Q: What chemical problem does this site on an ArsR/SmtB family transcription factor from Bacillaceae pose for a nanobody?

A: The site is mostly helical and mixes a small nonpolar patch with glutamates, glutamines and threonines. A binder has to cover the patch while finding partners for the polar groups around it. Every structure here, and every gain, loss or unchanged outcome, is computed rather than measured.

Q: The target sequence is MIEMNKQEQLNVIKKDFIDSQKVLLAIGDETRQAILLVLMETECQTGLRVGEITKQTHLSRPAVSHHLRILREAGIILMRKEGTKNLLHLKRSIMLNIHFYL

The starting nanobody is DVQLVESGGGVVQPGGSLRLSCVASGYTGRFSLMGWYRQAPGKEREKVAHILESGSTGYADSAKGRFTISRDESKNTVYLQMNSLRPEDTAAYYCRAFDLRTRRAYWGQGTLVTVSS

With each chain numbered sequentially, not by an antibody scheme, how do they meet?

A: In the nanobody's CDR3, Leu100 sits against target Ala34, Leu37, Val38 and Thr57, with Phe98 and Arg103 also touching Leu37. Binder Arg96 forms a salt bridge with target Glu41, while CDR2 lies along target Thr42, Gln45, Glu52 and Gln56. This design is the first reference, and any candidate that improves on the reference replaces it.

Q: Taking mutations as always in the binder, what comes of Leu52 to Arg in CDR2 with Leu100 to Lys in CDR3?

A: A large predicted loss, with no reliable pose. In the reference, Leu52 rests against target Thr42, Glu52 and Gln56, and Leu100 covers the nonpolar patch. Burying a charge at either place is probably costly, even on an acidic site.

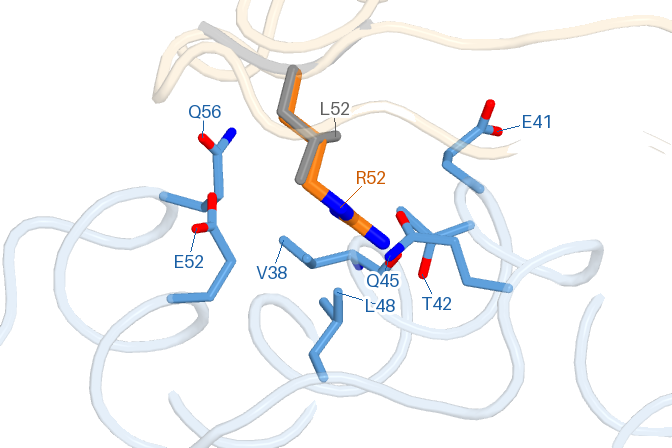
Leu52 to Arg is overlaid on the reference pose near target Thr42, Glu52 and Gln56, with the old side chain gray, the new one orange and target residues blue. Dashes in these pictures mark polar contacts in a single prediction; a bond that most other predictions lack is treated as absent in the text.

Q: And Ser32 to Gly in CDR1 with Leu52 to Ile?

A: The predicted loss is again large, and the binder cannot be placed with confidence. Ser32 only grazes target Gln56, so it has little contact to lose. Isoleucine's branch near the backbone may fit poorly in Leu52's place, or glycine may loosen CDR1.

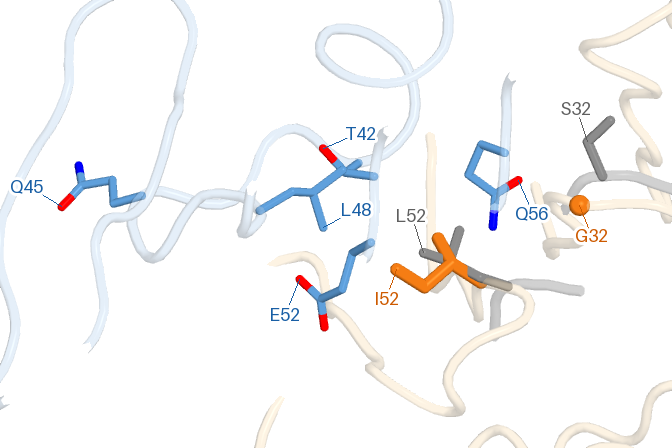
Leu52 to Ile and Ser32 to Gly are shown with target Thr42, Glu52 and Gln56.

Q: What about Ser32 to Asn and Leu33 to Val, both in CDR1?

A: This is a predicted gain, and the candidate becomes the reference. Where serine hardly reaches, Asn32 hydrogen-bonds to both the backbone and side chain of target Gln56. Val33 keeps leucine's contact with target Glu41, and binder His50 now also touches target Cys44. The longer amide is a plausible cause, though the mutations come together.

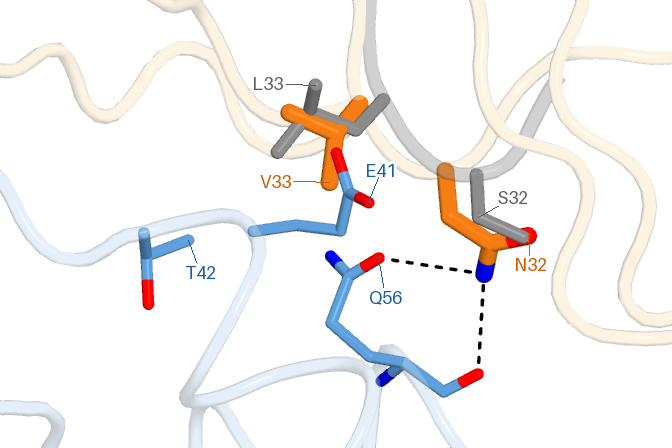
Leu33 to Val and Ser32 to Asn appear with target Glu41, Thr42 and Gln56.

Q: How do Arg96 to Tyr and Phe98 to Leu fare in CDR3?

A: They bring a large predicted loss and no dependable pose. Tyrosine cannot replace the salt bridge to target Glu41, and leucine lacks the broad ring that lies over target Leu37 and Glu41. Either could be responsible.

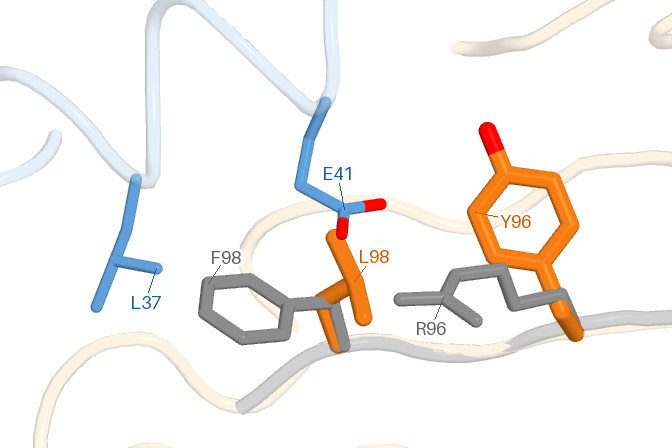
Phe98 to Leu and Arg96 to Tyr are overlaid on the reference pose beside target Leu37 and Glu41.

Q: Phe98 to Lys with Arg103 to Asp?

A: Another large predicted loss, with the pose unresolved. Arg103 normally hydrogen-bonds to target Gln33 and the Glu30 backbone while leaning on Leu37. Aspartate is short and brings negative charge toward that glutamate, and lysine replaces a ring with a charge beside Leu37.

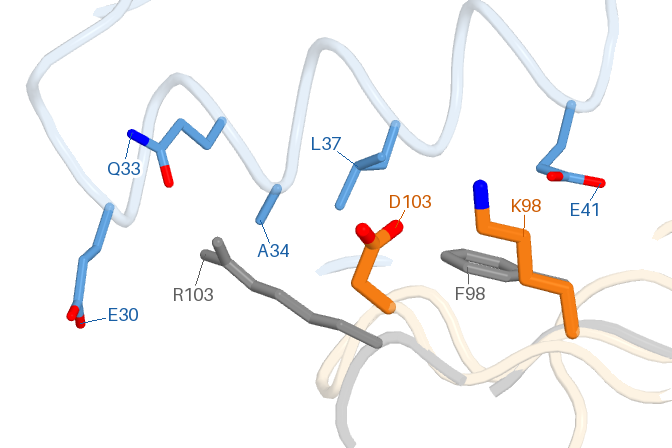
Arg103 to Asp and Phe98 to Lys are overlaid on the reference pose near target Glu30, Gln33, Leu37 and Glu41.

Q: What follows from Asn32 to Arg with Thr57 to Lys in CDR2?

A: A predicted loss. Arg32 touches target Gln56 and His58 and hydrogen-bonds to the histidine, but both of asparagine's bonds to Gln56 disappear. Binder position 57 just brushes target Gln45 either way, so the trade at position 32 seems the likelier cause.

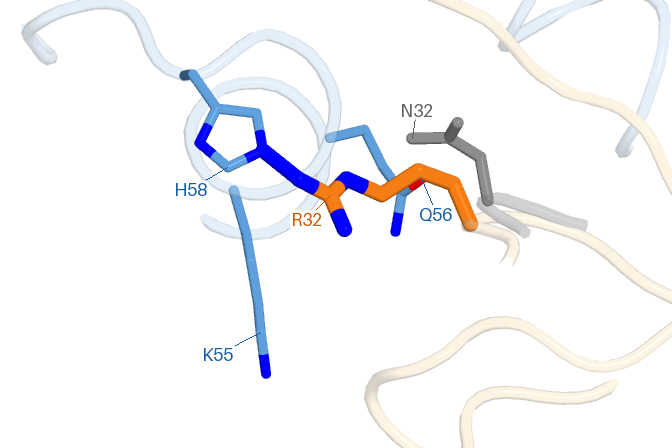
Asn32 to Arg is drawn with target Lys55, Gln56 and His58.

Q: And Ser56 to Asp in CDR2 with Leu100 to Trp?

A: The prediction is a large loss. Asp56 gives up serine's hydrogen bond to target Gln45 and sits near the like-charged target Glu52. Trp100 keeps target Ala34 and Thr57 but exchanges Leu37 and Val38 for Thr31 and Ile35, suggesting it is too bulky for leucine's seat.

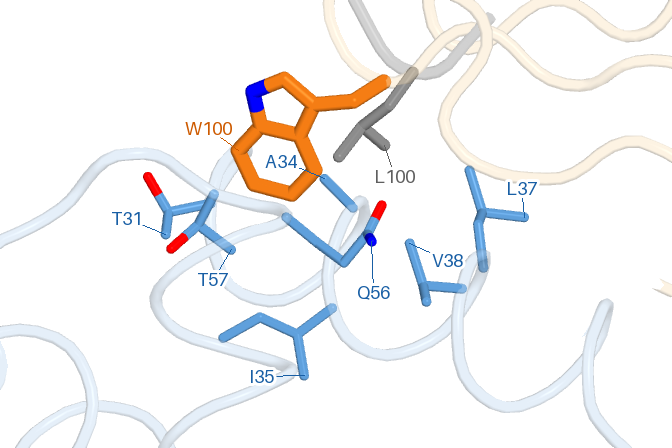
Leu100 to Trp is shown among target Thr31, Ala34, Ile35, Leu37, Val38 and Thr57.

Q: What if Ser56 to Asp comes with Tyr59 to Phe, also in CDR2?

A: The predicted outcome is essentially unchanged, and the reference stays. Asp56 again loses the bond to target Gln45 and approaches target Glu52, while either ring at binder position 59 only skims target Cys44. Since aspartate is tolerated here, tryptophan probably drives the previous loss.

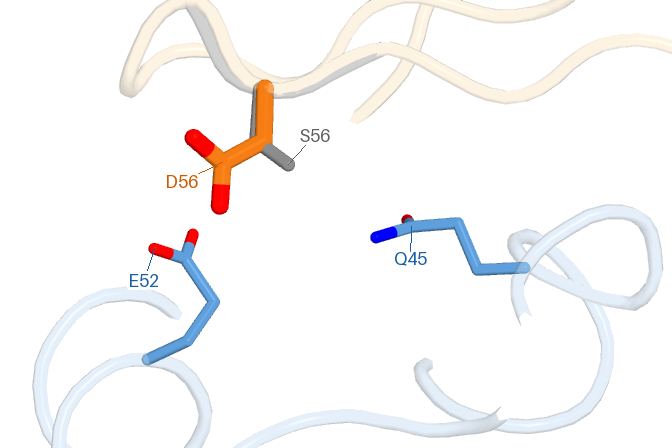
Ser56 to Asp appears with target Gln45 and Glu52, the reference binder laid onto the candidate's pose.

Q: Ser56 to Thr with Leu100 to Ile?

A: That pair gives a predicted loss. Thr56 drops the hydrogen bond to target Gln45, and Ile100 touches target Gln56 instead of Leu37. Binder Arg103 gains packing against target Glu30 and Ala34 but loses its bond to the Glu30 backbone, so the different branching may disturb CDR3.

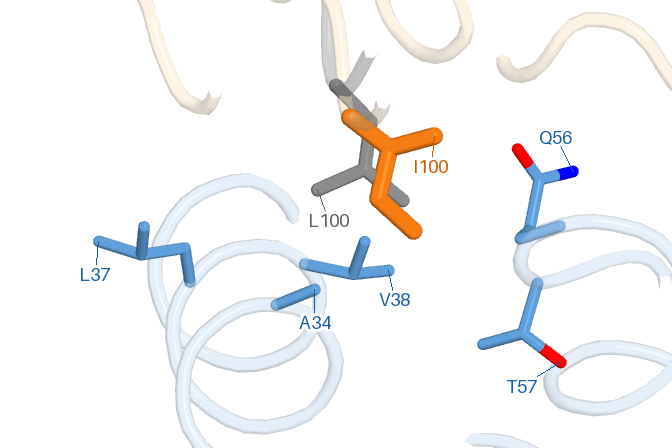
Leu100 to Ile is drawn with target Ala34, Leu37, Val38, Gln56 and Thr57.

Q: How about Ser54 to Trp in CDR2 with Leu100 to Gly?

A: A large loss is predicted, and no trustworthy pose emerges. Glycine leaves no side chain to cover the nonpolar patch, while tryptophan puts a bulky ring where a small hydroxyl bonds to target Glu52. Both could contribute.

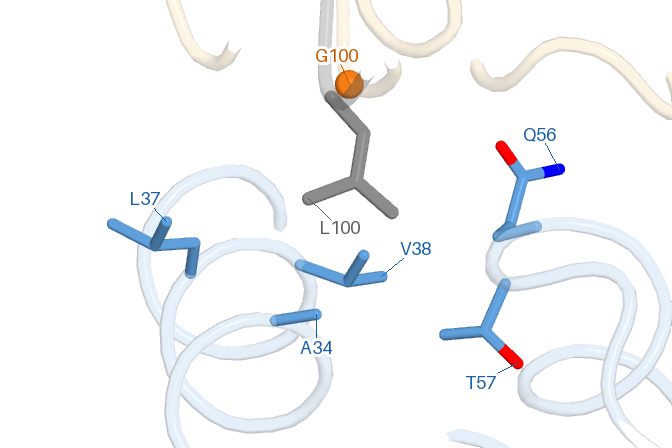
Leu100 to Gly is overlaid on the reference pose by target Ala34, Leu37, Val38 and Thr57.

Q: And Ser54 to Thr with Leu100 to Ile?

A: This comes out as a predicted loss. Thr54 keeps the hydrogen bond to target Glu52 and adds packing there. Ile100 again misses target Leu37, and binder Arg103 again loses its backbone bond to target Glu30. That repetition points to isoleucine, although it never appears alone.

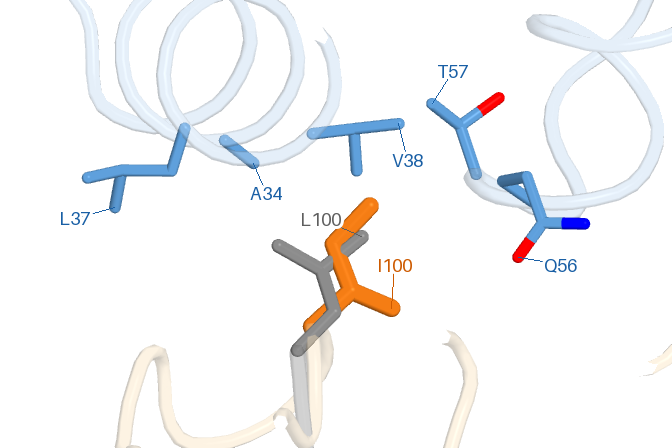
Leu100 to Ile is seen against target Ala34, Leu37, Val38, Gln56 and Thr57.

Q: What do Leu52 to Thr and Arg103 to Asn do?

A: They cause a large predicted loss and leave the pose uncertain. Threonine offers less nonpolar surface to target Thr42, Glu52 and Gln56. Asparagine can hydrogen-bond, but probably lacks arginine's reach across target Glu30, Gln33 and Leu37.

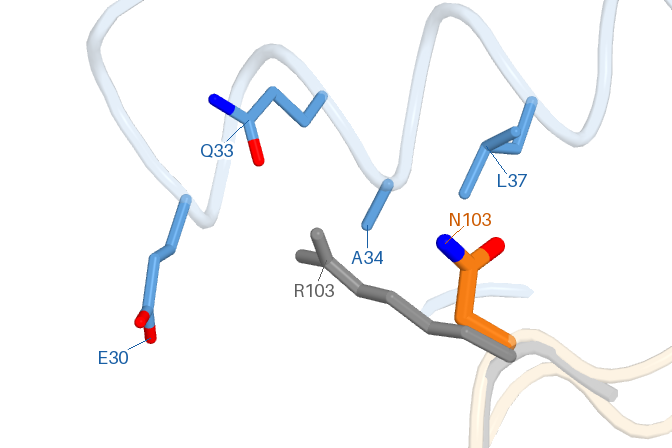
Arg103 to Asn is overlaid on the reference pose beside target Glu30, Gln33 and Leu37.

Q: Glu53 to Asn in CDR2 with Arg104 to Thr in CDR3?

A: A predicted gain makes this candidate the reference. Glu53 scarcely meets target Gln56, whereas Asn53 hydrogen-bonds to it and removes a negative charge near an acidic surface. Binder position 104 has no persistent target contact before or after, so asparagine is the more evident explanation, though an indirect effect remains possible.

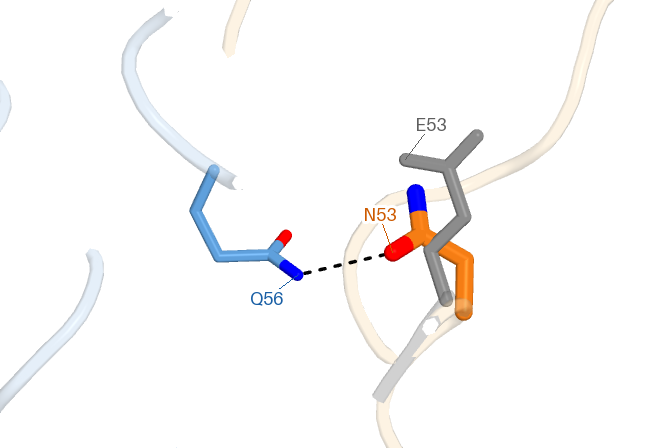
Glu53 to Asn is shown with target Gln56.

Q: What about Ser56 to Glu with Thr102 to Tyr in CDR3?

A: The prediction stays level, so neither is kept. Glu56 preserves the bond to target Gln45 and packs against target Glu52, with their like charges perhaps offsetting that extra contact. Neither residue at binder position 102 steadily engages the target.

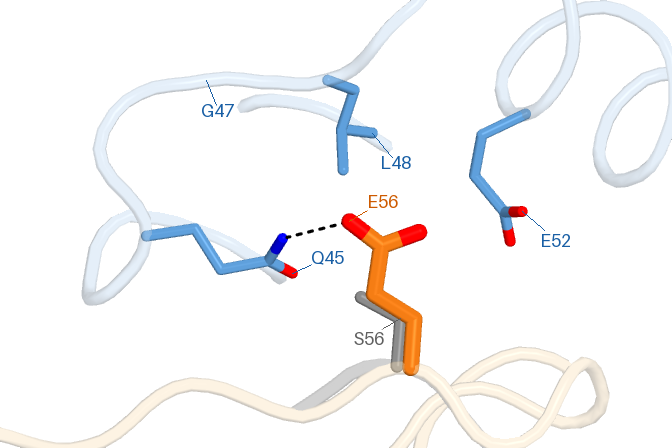
Ser56 to Glu appears with target Gln45, Leu48 and Glu52.

Q: And Asn32 to Ser with Thr57 to Ile?

A: The result is a predicted loss. Restoring serine removes both hydrogen bonds from this position to target Gln56, and Ile57 remains at the fringe of target Gln45. Binder Arg103 gains a salt bridge to target Glu30, apparently without compensating. This supports a role for Asn32, although both candidates that replace it also change binder Thr57.

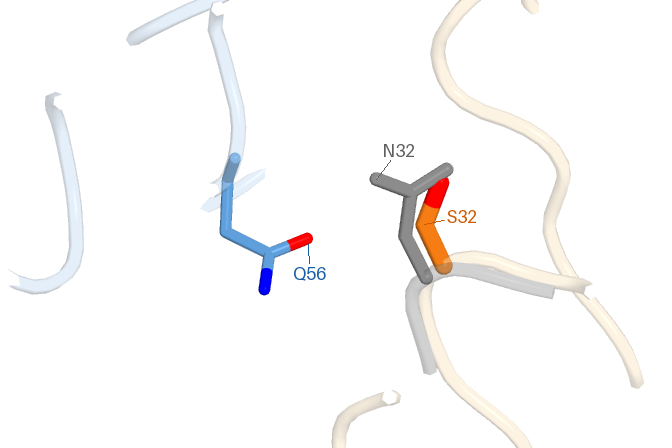
Asn32 to Ser is drawn beside target Gln56.

Q: Arg30 to Ser in CDR1 with Ser56 to Glu?

A: No real change is predicted, and the reference holds. Binder position 30 has no lasting target contact in either form. Glu56 keeps the bond to target Gln45 and now forms a salt bridge with target Arg49, but still lies against target Glu52, so attraction and repulsion may cancel.

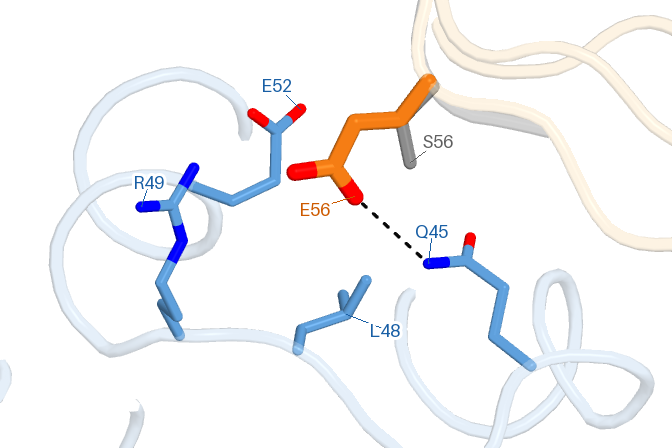
Ser56 to Glu is shown among target Gln45, Arg49 and Glu52.

Q: What happens with His50 to Gln and Gly58 to Ile, both in CDR2?

A: The predicted effect is neutral, so neither carries forward. Gln50 exchanges histidine's contacts with target Thr42, Cys44 and Gln45 for a bond to the Glu41 backbone, while Ile58 takes up packing on Thr42 and Cys44. Binder Lys47, in the framework, shifts its backbone bond from target Glu41 to Glu43, and binder Ser56 switches from target Gln45 to Glu52. The two arrangements seem comparable.

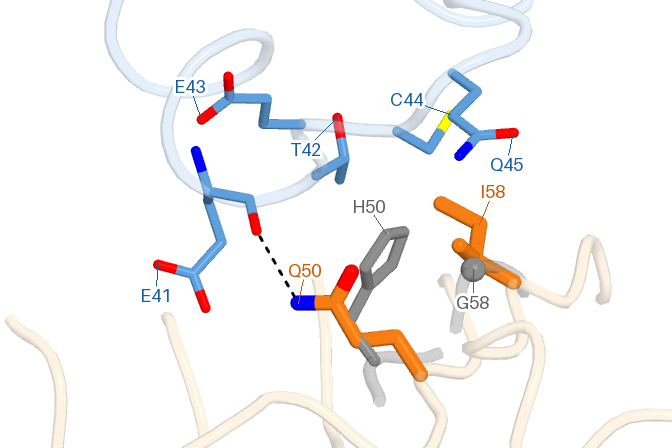
His50 to Gln and Gly58 to Ile appear along target Glu41 through Gln45.

Q: And Ser56 to Gly with Gly58 to Tyr?

A: The predicted loss is large, with no convincing pose. Gly56 cannot make serine's bond to target Gln45, but the aspartate candidate manages without it. Tyrosine may crowd target Cys44 and Gln45 where isoleucine fits, or the new glycine may loosen CDR2.

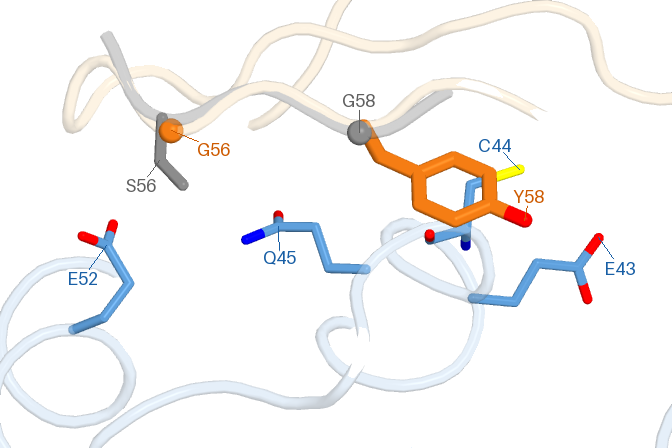
Gly58 to Tyr and Ser56 to Gly are overlaid on the reference pose near target Cys44, Gln45 and Glu52.

Q: Which design is best overall?

A: The one carrying Ser32 to Asn, Leu33 to Val, Glu53 to Asn and Arg104 to Thr. It shows a large predicted gain over the start, with moderate confidence in the modelled interface.

Its sequence is DVQLVESGGGVVQPGGSLRLSCVASGYTGRFNVMGWYRQAPGKEREKVAHILNSGSTGYADSAKGRFTISRDESKNTVYLQMNSLRPEDTAAYYCRAFDLRTRTAYWGQGTLVTVSS

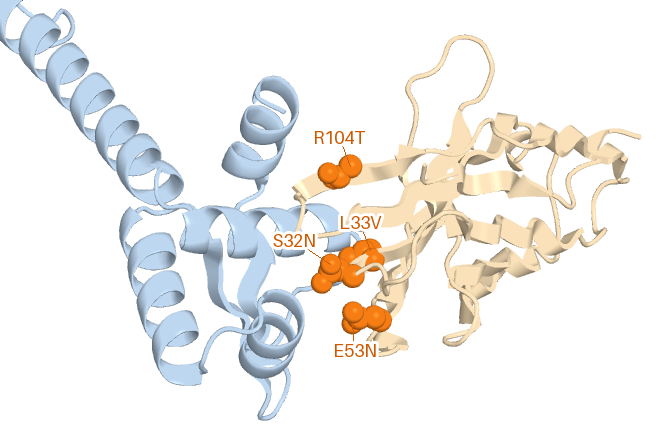
The whole final complex has the target in pale blue, the binder in pale orange and the side chains that differ from the start as orange spheres.

Q: What does this target want from a binder?

A: The predictions favor Leu100 on the target's Ala34, Leu37 and Val38 patch, Phe98 beside it, and Leu52 against target Thr42, Glu52 and Gln56. Around these, they favor Arg96 pairing with target Glu41, the long Arg103 reaching target Glu30 and Gln33, and a small hydroxyl at binder position 54 for target Glu52. Both gains add a neutral amide, Asn32 or Asn53, that hydrogen-bonds to target Gln56.

Binder position 56 accepts acids without benefit, and positions 50 and 58 tolerate a joint rearrangement. Because mutations come in pairs, individual blame is inferred, but the predictions argue against putting tryptophan or tyrosine at 54 or 58 respectively, replacing either arginine, or changing the size, branching or charge of the side chains at 52, 98 and 100.